# Mutating an antibody Fv against a Streptomyces Trm112 family protein

The target, a Trm112 family protein from Streptomyces: MEKEDPLLKLLVCPLDKGTLILNPSGNSLYNPRLCLRYPVIHNVPQLLPTSGEPVSDEEITSLTSHPHTLA

The starting antibody Fv: VH: EVQLVQSGAEVKKPGDSLKISCKGSGYNITDYFIGWVRQKPGKGLEWMGIILSAISFIRYSPSSLGQVSISVDKSISTAYLQWSSLKASDTAMYYCARTLGDLSLADVTYAFAYWGQGTLVTVSS VL: QSVLTQPPSVSAAPGQKVTISCSGSNSDIGDNDVSWYQQLPETAPKLLIYENNKRPSGIPDRFSGSKSGTSATLGITGLQTGDEADYYCGTLVGRTFLMVFGTGTKVTVL

The two are predicted to dock like this:
Amino acid sequence: MEKEDPLLKLLVCPLDKGTLILNPSGNSLYNPRLCLRYPVIHNVPQLLPTSGEPVSDEEITSLTSHPHTLA
Amino acid sequence: EVQLVQSGAEVKKPGDSLKISCKGSGYNITDYFIGWVRQKPGKGLEWMGIILSAISFIRYSPSSLGQVSISVDKSISTAYLQWSSLKASDTAMYYCARTLGDLSLADVTYAFAYWGQGTLVTVSS
Amino acid sequence: QSVLTQPPSVSAAPGQKVTISCSGSNSDIGDNDVSWYQQLPETAPKLLIYENNKRPSGIPDRFSGSKSGTSATLGITGLQTGDEADYYCGTLVGRTFLMVFGTGTKVTVL
């Protein structure tokens, strides 16, 4: 899934209805508030509540922080 | 027919461990949130936490975080609430409850539609 | 920290109407759906209203709910002695994913 995909503006987390963050490789959508990851399979976001995967704070931090933005 | 059946009343001492159970029937436990709600003597309802077992997603209230553990054994459709060290202030009625919304259908209705009968926990020296 | 405030008690004669308020903030009641629960003496809570104004199957239409701004209201018409119970509002605060119950209201039938 491409970072510029206009669909990204319409996608929300099924649990809290908040915004999602696409990872650099375009294969996962993240909820940083609930620490959840949703897969993108064949360019189709998997956004059922039961499709989520809990992730560590470290994985969230690495996604939402960038060395260039912190410098 | 949806039913939630909780384990029996407990009389404990401060410092004791305890694990109480909530066995569900008539639905697939992985399709719904299960919550734990306590009611101290003469007080109102207090939410303790919630679990979606399909993905091991758990949230605790600020007062429960680090004080209790919520878990589910999916093979026997049973949710648990567990203390490693009880306090006298843990004396309460404890309810399990299931949300209304079927998450396999993307229904995220968070109202608690089904309730267990309660487990009275008494902690006294 | 979200607090949903209810009057401690209300009372009325049989056949009359009572209303119970549930006062919160924009971040709880304003932005989120409200549910209502009845707790009869010595029993588990029972869902009366979900999504502000919807009744589950088996709940009579003399129970009604509404929401305006940061306040929700439960209405009980045709008050019966069997309605003597504690009543709680509840909501999920989506921003923090915390479920909150109101302070509770005891309904007394005179």

Binder residues carry the prefix H: (heavy chain) or L: (light chain), and target residues carry none. Numbering is sequential along each chain.

The site consisted of loop residues P14 to K17, R33, L34, G52 and P54, strand residue L36, and helical residues P49 and T50. At the start, H:F33, H:F57 and L:F97 surrounded L15, and H:Y110 hydrogen-bonded to its backbone. H:F57, L:F97 and H:R59 met L34, the arginine also bonding to its backbone, and H:F57 reached L36. H:I55 lay against T50 and G52, and H:L103 against P49.

All structures and effects here were computed, and none was confirmed by experiment. Each design was made from the current lead and compared with it.

## Design 1: H:I55->S

In CDR-H2, H:I55 rested on T50 and G52. When introduced into this binder, serine was predicted to impair binding, and the starting Fv remained the current lead. Serine only grazed T50, G52, E53 and P54. New contacts from H:L52 and H:L103 to T50, and from H:V108 to P49, apparently could not replace the isoleucine's nonpolar surface.

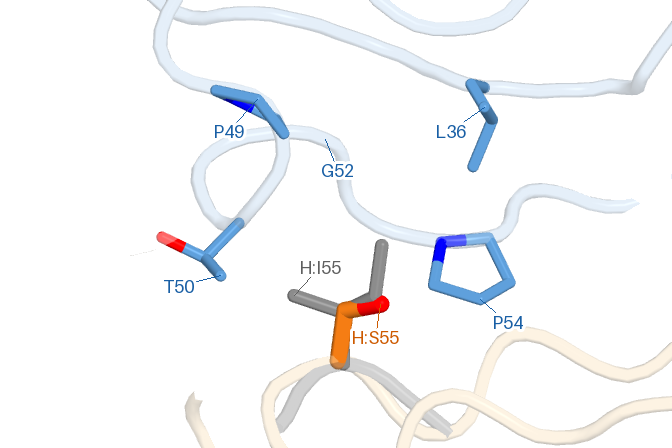
H:I55->S near L36, P49, T50, G52 and P54, with the old side chain gray, the new one orange and target residues blue. Dashes in these pictures mark polar contacts in a single prediction; the description keeps to bonds found in a majority of the models.

## Design 2: H:I55->W

The same isoleucine over T50 and G52 next became tryptophan. This variant's predicted affinity sank far below that of the current lead. No reliable bound arrangement emerged, perhaps because the indole was too large to lie so near the target's backbone.

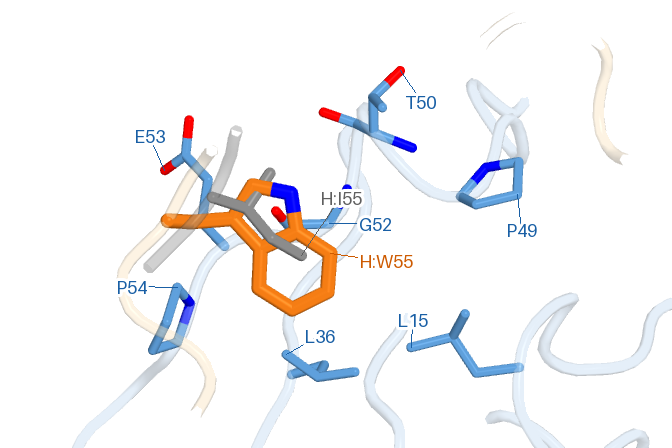
H:I55->W with L15, L36, P49, T50 and G52 to P54.

## Design 3: H:L103->W

Tryptophan replaced H:L103, the CDR-H3 residue lying against P49. What this did to modelled binding was weaken it severely. The complex could not be placed with confidence, so crowding around the rigid proline was only a plausible explanation.

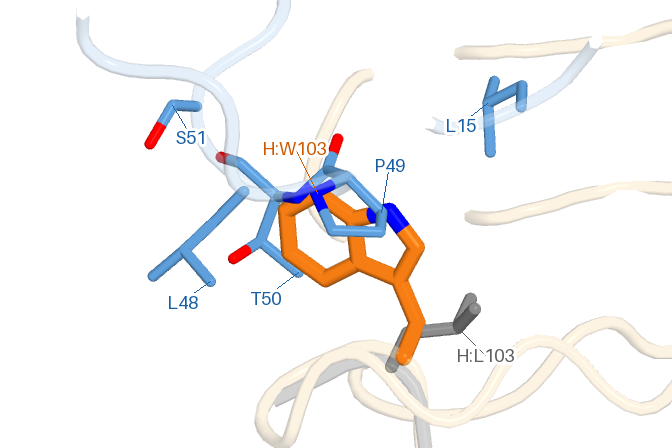
H:L103->W laid onto the earlier design's pose, with L15 and L48 to S51.

## Design 4: H:L105->K

H:L105, also in CDR-H3, had no lasting contact with the target. Engineered into the current lead, lysine tightened predicted binding, and the mutation was carried forward. Lysine made no lasting contact either, so contacts did not explain the gain. A charged side chain may have suited an exposed loop position better than a greasy one.

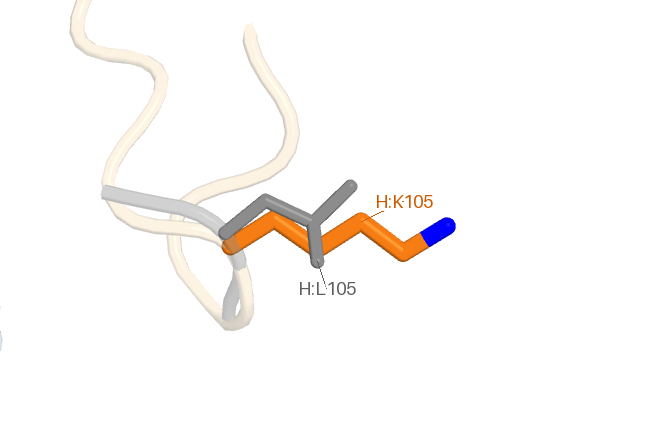
H:L105->K, with no target residue near enough to draw.

## Design 5: H:S56->V

Valine took the place of H:S56, which brushed P54 from CDR-H2. The prediction made this a loser for binding. Valine likewise only brushed P54, and H:R59 gained packing against L34, which left the decline unexplained. Possibly the loop accommodated a small polar residue more easily than a branched one.

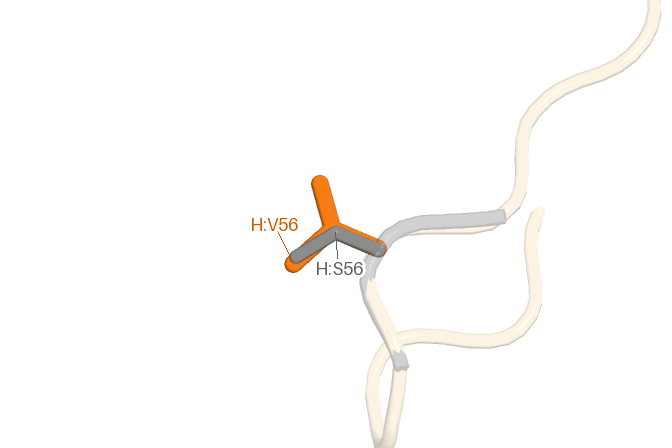
H:S56->V, with no target residue within drawing range.

## Design 6: H:Y110->F

H:Y110 in CDR-H3 hydrogen-bonded to the backbone of L15. With phenylalanine there, the computed verdict for binding was impairment. The ring scarcely reached L15 and the bond was gone, although H:R59 again settled against L34. Since the two side chains differ only by a hydroxyl, that group probably anchored the ring to the target loop.

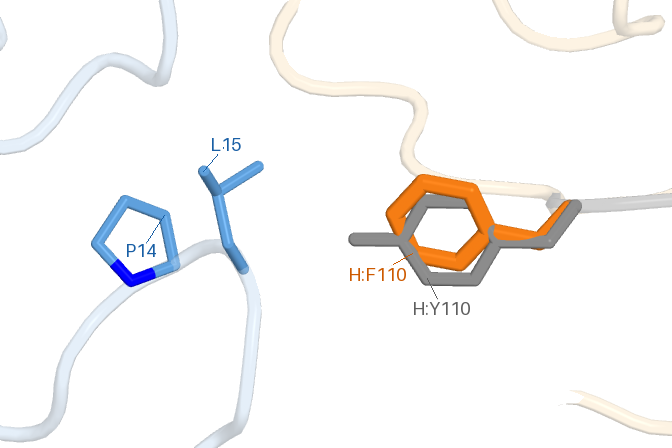
H:Y110->F beside P14 and L15.

## Design 7: H:F57->R

H:F57 in CDR-H2 lay across L15, L34 and L36. When introduced here, arginine was predicted to impair binding greatly. The variant had no dependable bound structure. Three leucines offer nothing to compensate a buried charge, which likely made this patch a poor home for arginine.

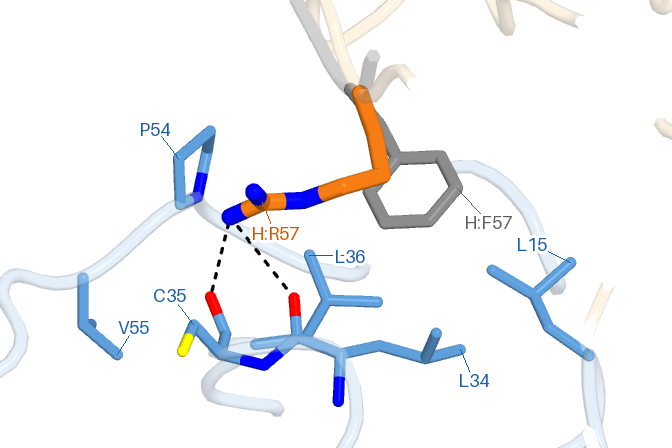
H:F57->R with L15, L34 to L36, P54 and V55.

## Design 8: H:A106->F

H:A106, lightly touching L48 and P49 from CDR-H3, became phenylalanine. The variant's expected affinity fell below that of the current lead. The ring packed against both residues and H:A54 met T50, but H:F57 lost L15. The added bulk may have shifted the binder, buying local contact at the expense of the leucine patch.

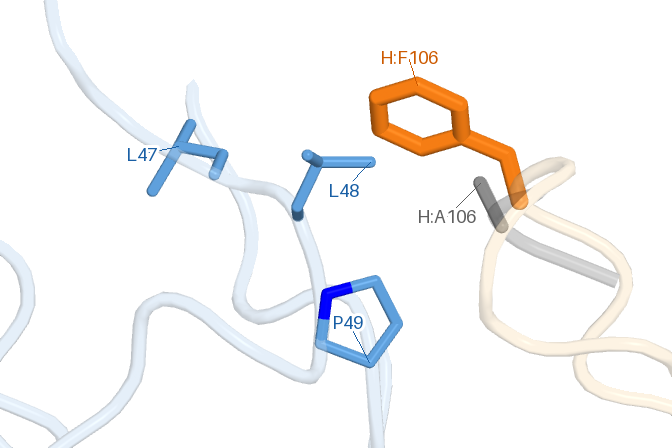
H:A106->F beside L47, L48 and P49.

## Design 9: H:L52->F

Phenylalanine replaced H:L52, a CDR-H2 residue that just reached P49. Its effect on modelled binding was to strengthen it, and this design became the current lead. The ring lay against both P49 and T50, and H:A106 also closed onto P49. Aromatic faces pair well with proline rings, and this one probably filled space that leucine had left open.

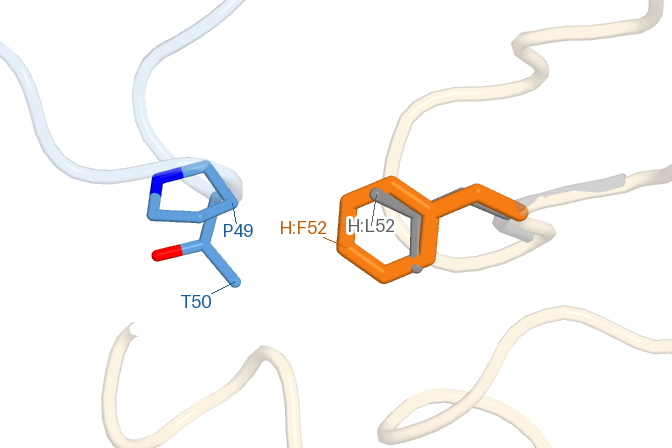
H:L52->F beside P49 and T50.

## Design 10: H:I55->H

H:I55 still sat on T50 and G52. Engineered into the current lead, histidine loosened predicted binding sharply. Yet it hydrogen-bonded to the backbones of P49 and G52 and packed against T50, G52 and P54, while H:A106 lost P49. Burying a polar ring of a different shape may have cost more than the new bonds repaid.

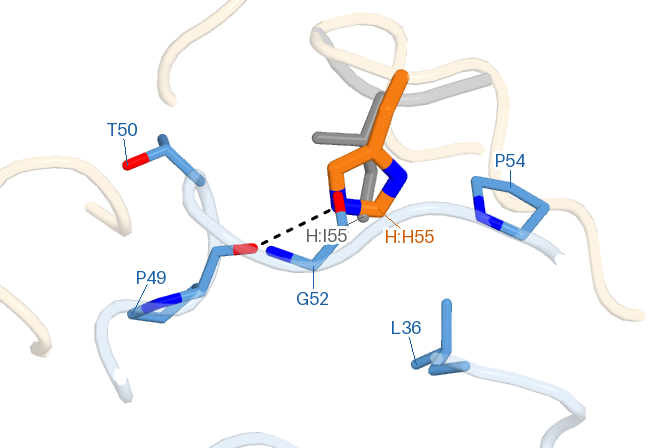
H:I55->H among L36, P49, T50, G52 and P54.

## Design 11: L:R95->D

In CDR-L3, L:R95 grazed R33 and was changed to aspartate. The prediction was about neutral for binding, so arginine stayed. Aspartate made closer contact with R33, and opposite charges might have been expected to help. Such pairings often yield little when exposed to water, as may have happened here.

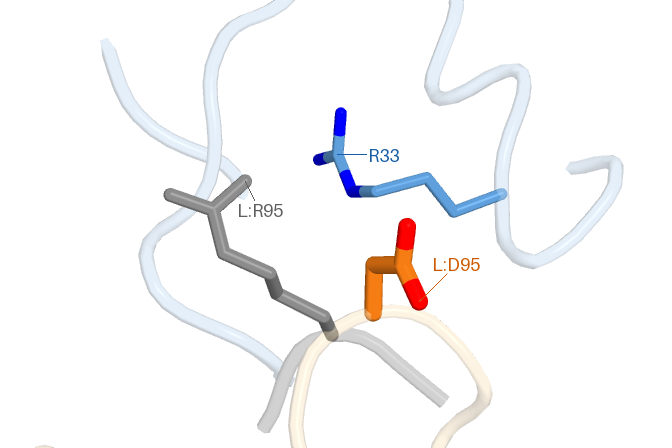
L:R95->D beside R33.

## Design 12: H:A54->D

H:A54 in CDR-H2 had no consistent target partner. With aspartate introduced, the computed verdict was severe impairment of binding. Aspartate only skimmed T50, too little to explain so large an effect. One possibility was that its carboxylate lost water near the interface without finding a positive partner.

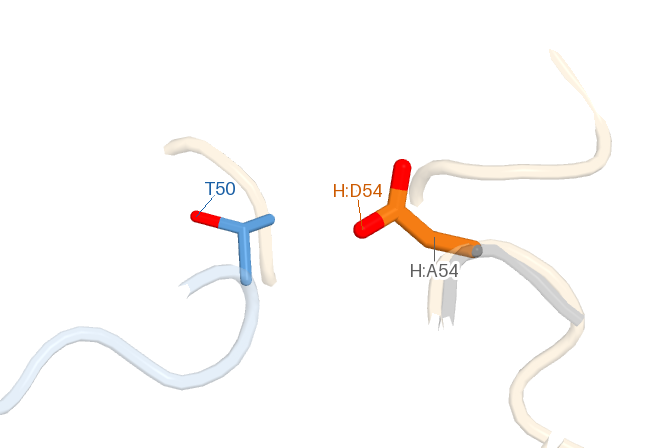
H:A54->D beside T50.

## Design 13: H:I55->L

H:I55, on T50 and G52, was exchanged for its isomer. In this binder, leucine was predicted to impair binding greatly. It kept both contacts, but H:F33 came away from L15. With serine, tryptophan and histidine also falling short, the position seemed to need isoleucine's particular beta-branched shape, beyond hydrophobicity alone.

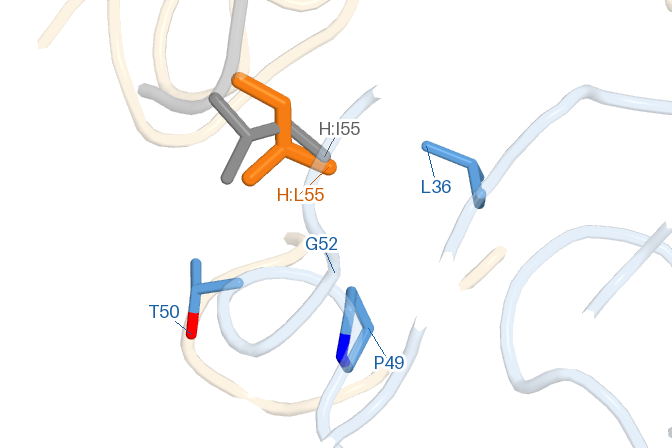
H:I55->L with L36, P49, T50 and G52.

## Design 14: H:R59->I

H:R59 in CDR-H2, which at this stage leaned on L34, became isoleucine. Predicted affinity dropped below that of the current lead. Isoleucine held no stable contact, although L:F97 picked up D16. The shorter side chain presumably could not span the distance to L34.

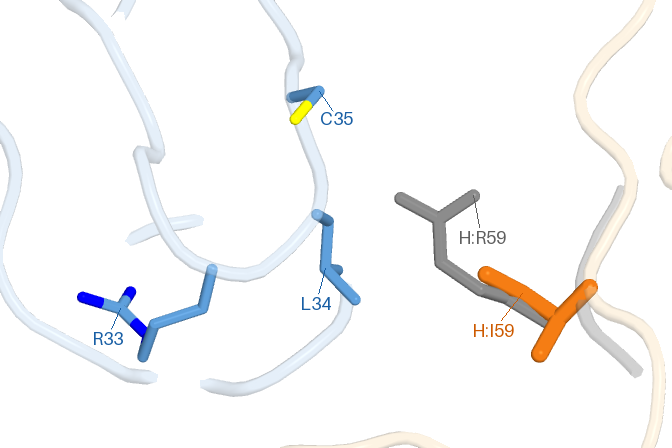
H:R59->I near R33, L34 and C35.

## Design 15: H:S104->T

Threonine replaced H:S104, a CDR-H3 residue without a persistent target contact. This left modelled binding essentially as it was, and the mutation was not kept. Threonine just touched T50, so its extra methyl group probably buried too little surface to matter.

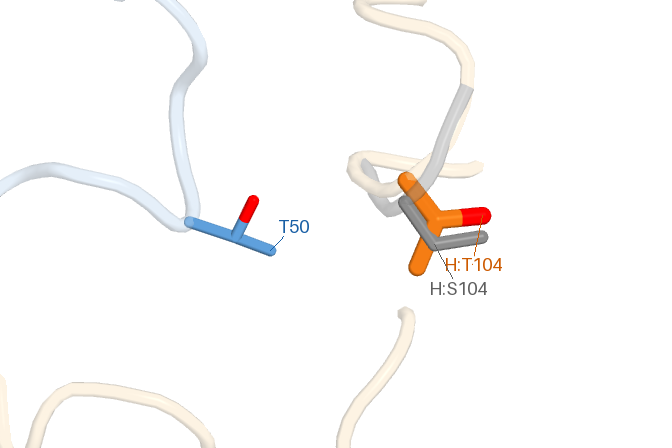
H:S104->T near T50.

## Design 16: L:G94->L

L:G94 in CDR-L3 made only glancing contact with D16. Built into the current lead, leucine tightened predicted binding and was carried forward. Both the leucine and L:F97 now packed against D16. Even a charged residue offers backbone and methylene surface, and covering it likely extended the interface around neighboring L15.

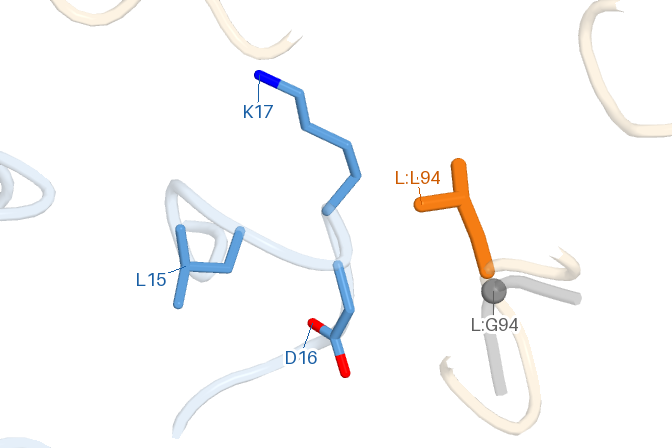
L:G94->L beside L15, D16 and K17.

## Design 17: H:Y110->K

H:Y110, still bonded to the L15 backbone, was changed to lysine. The computed verdict for binding was a large impairment. Lysine kept a hydrogen bond to that backbone, but H:F33 lost L15 and H:A106 lost P49. Together with the phenylalanine result, this suggested that the position needed both a hydrogen-bonding group and a rigid ring to support its surroundings.

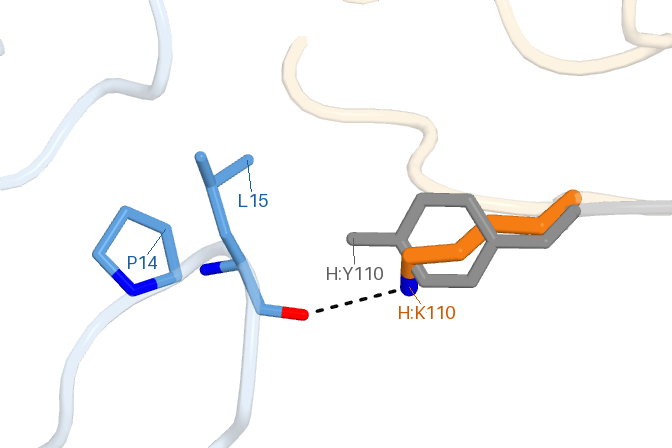
H:Y110->K beside P14 and L15.

## Design 18: H:A54->Y

H:A54, by now lightly touching T50, became tyrosine. By prediction this was roughly neutral for binding, and alanine was retained. Tyrosine packed against T50 without evident benefit. Because a large neutral residue was tolerated, the earlier trouble with aspartate more likely came from charge than from size.

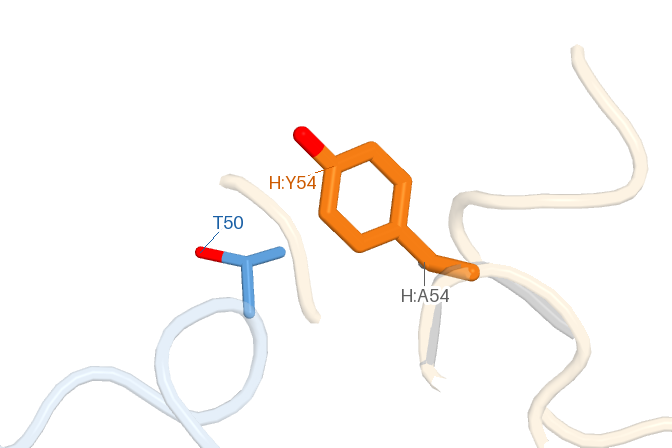
H:A54->Y beside T50.

## The final design

The best design overall: VH: EVQLVQSGAEVKKPGDSLKISCKGSGYNITDYFIGWVRQKPGKGLEWMGIIFSAISFIRYSPSSLGQVSISVDKSISTAYLQWSSLKASDTAMYYCARTLGDLSKADVTYAFAYWGQGTLVTVSS VL: QSVLTQPPSVSAAPGQKVTISCSGSNSDIGDNDVSWYQQLPETAPKLLIYENNKRPSGIPDRFSGSKSGTSATLGITGLQTGDEADYYCGTLVLRTFLMVFGTGTKVTVL

It combined H:L105->K/H:L52->F/L:G94->L. Its predicted binding was far better than that of the starting Fv, and its interface was modelled with confidence.

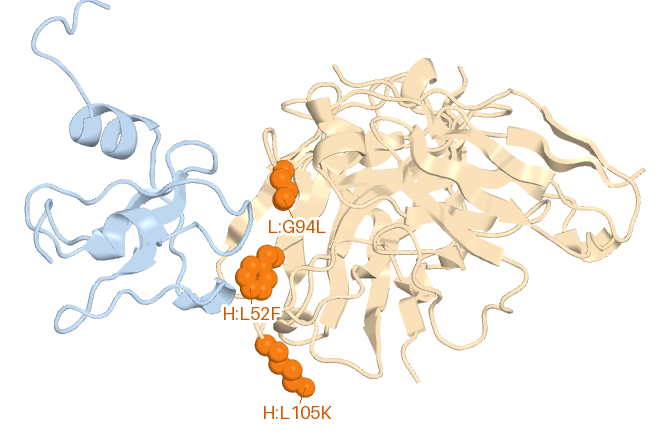
The whole final complex, with the target pale blue, the binder pale orange and side chains that differ from the start as orange spheres.

## What this target wanted from a binder

The predictions favored a closely fitted, mostly nonpolar surface over two patches. On the leucine patch, H:F33 and L:F97 covered L15, H:F57 covered L34 and L36, and L:F97 also met L34. H:Y110 bonded to the L15 backbone and appeared to need both its ring and its hydroxyl. Leucine at L:94 joined L:F97 in extending this coverage to D16.

On the patch around P49, T50 and G52, the predictions favored an aromatic ring at H:52, isoleucine specifically at H:55, leucine over tryptophan at H:103, and alanine over phenylalanine at H:106. Outside the final close contacts, they preferred lysine to leucine at H:105, serine to valine at H:56, and arginine to isoleucine at H:59.

They disfavored positive charge against the leucines, negative charge at H:54, and large rings at H:55, H:103 or H:106. Extra contacts or hydrogen bonds did not by themselves improve predicted binding, and every design that gave up an existing contact with L15 or P49 fared worse.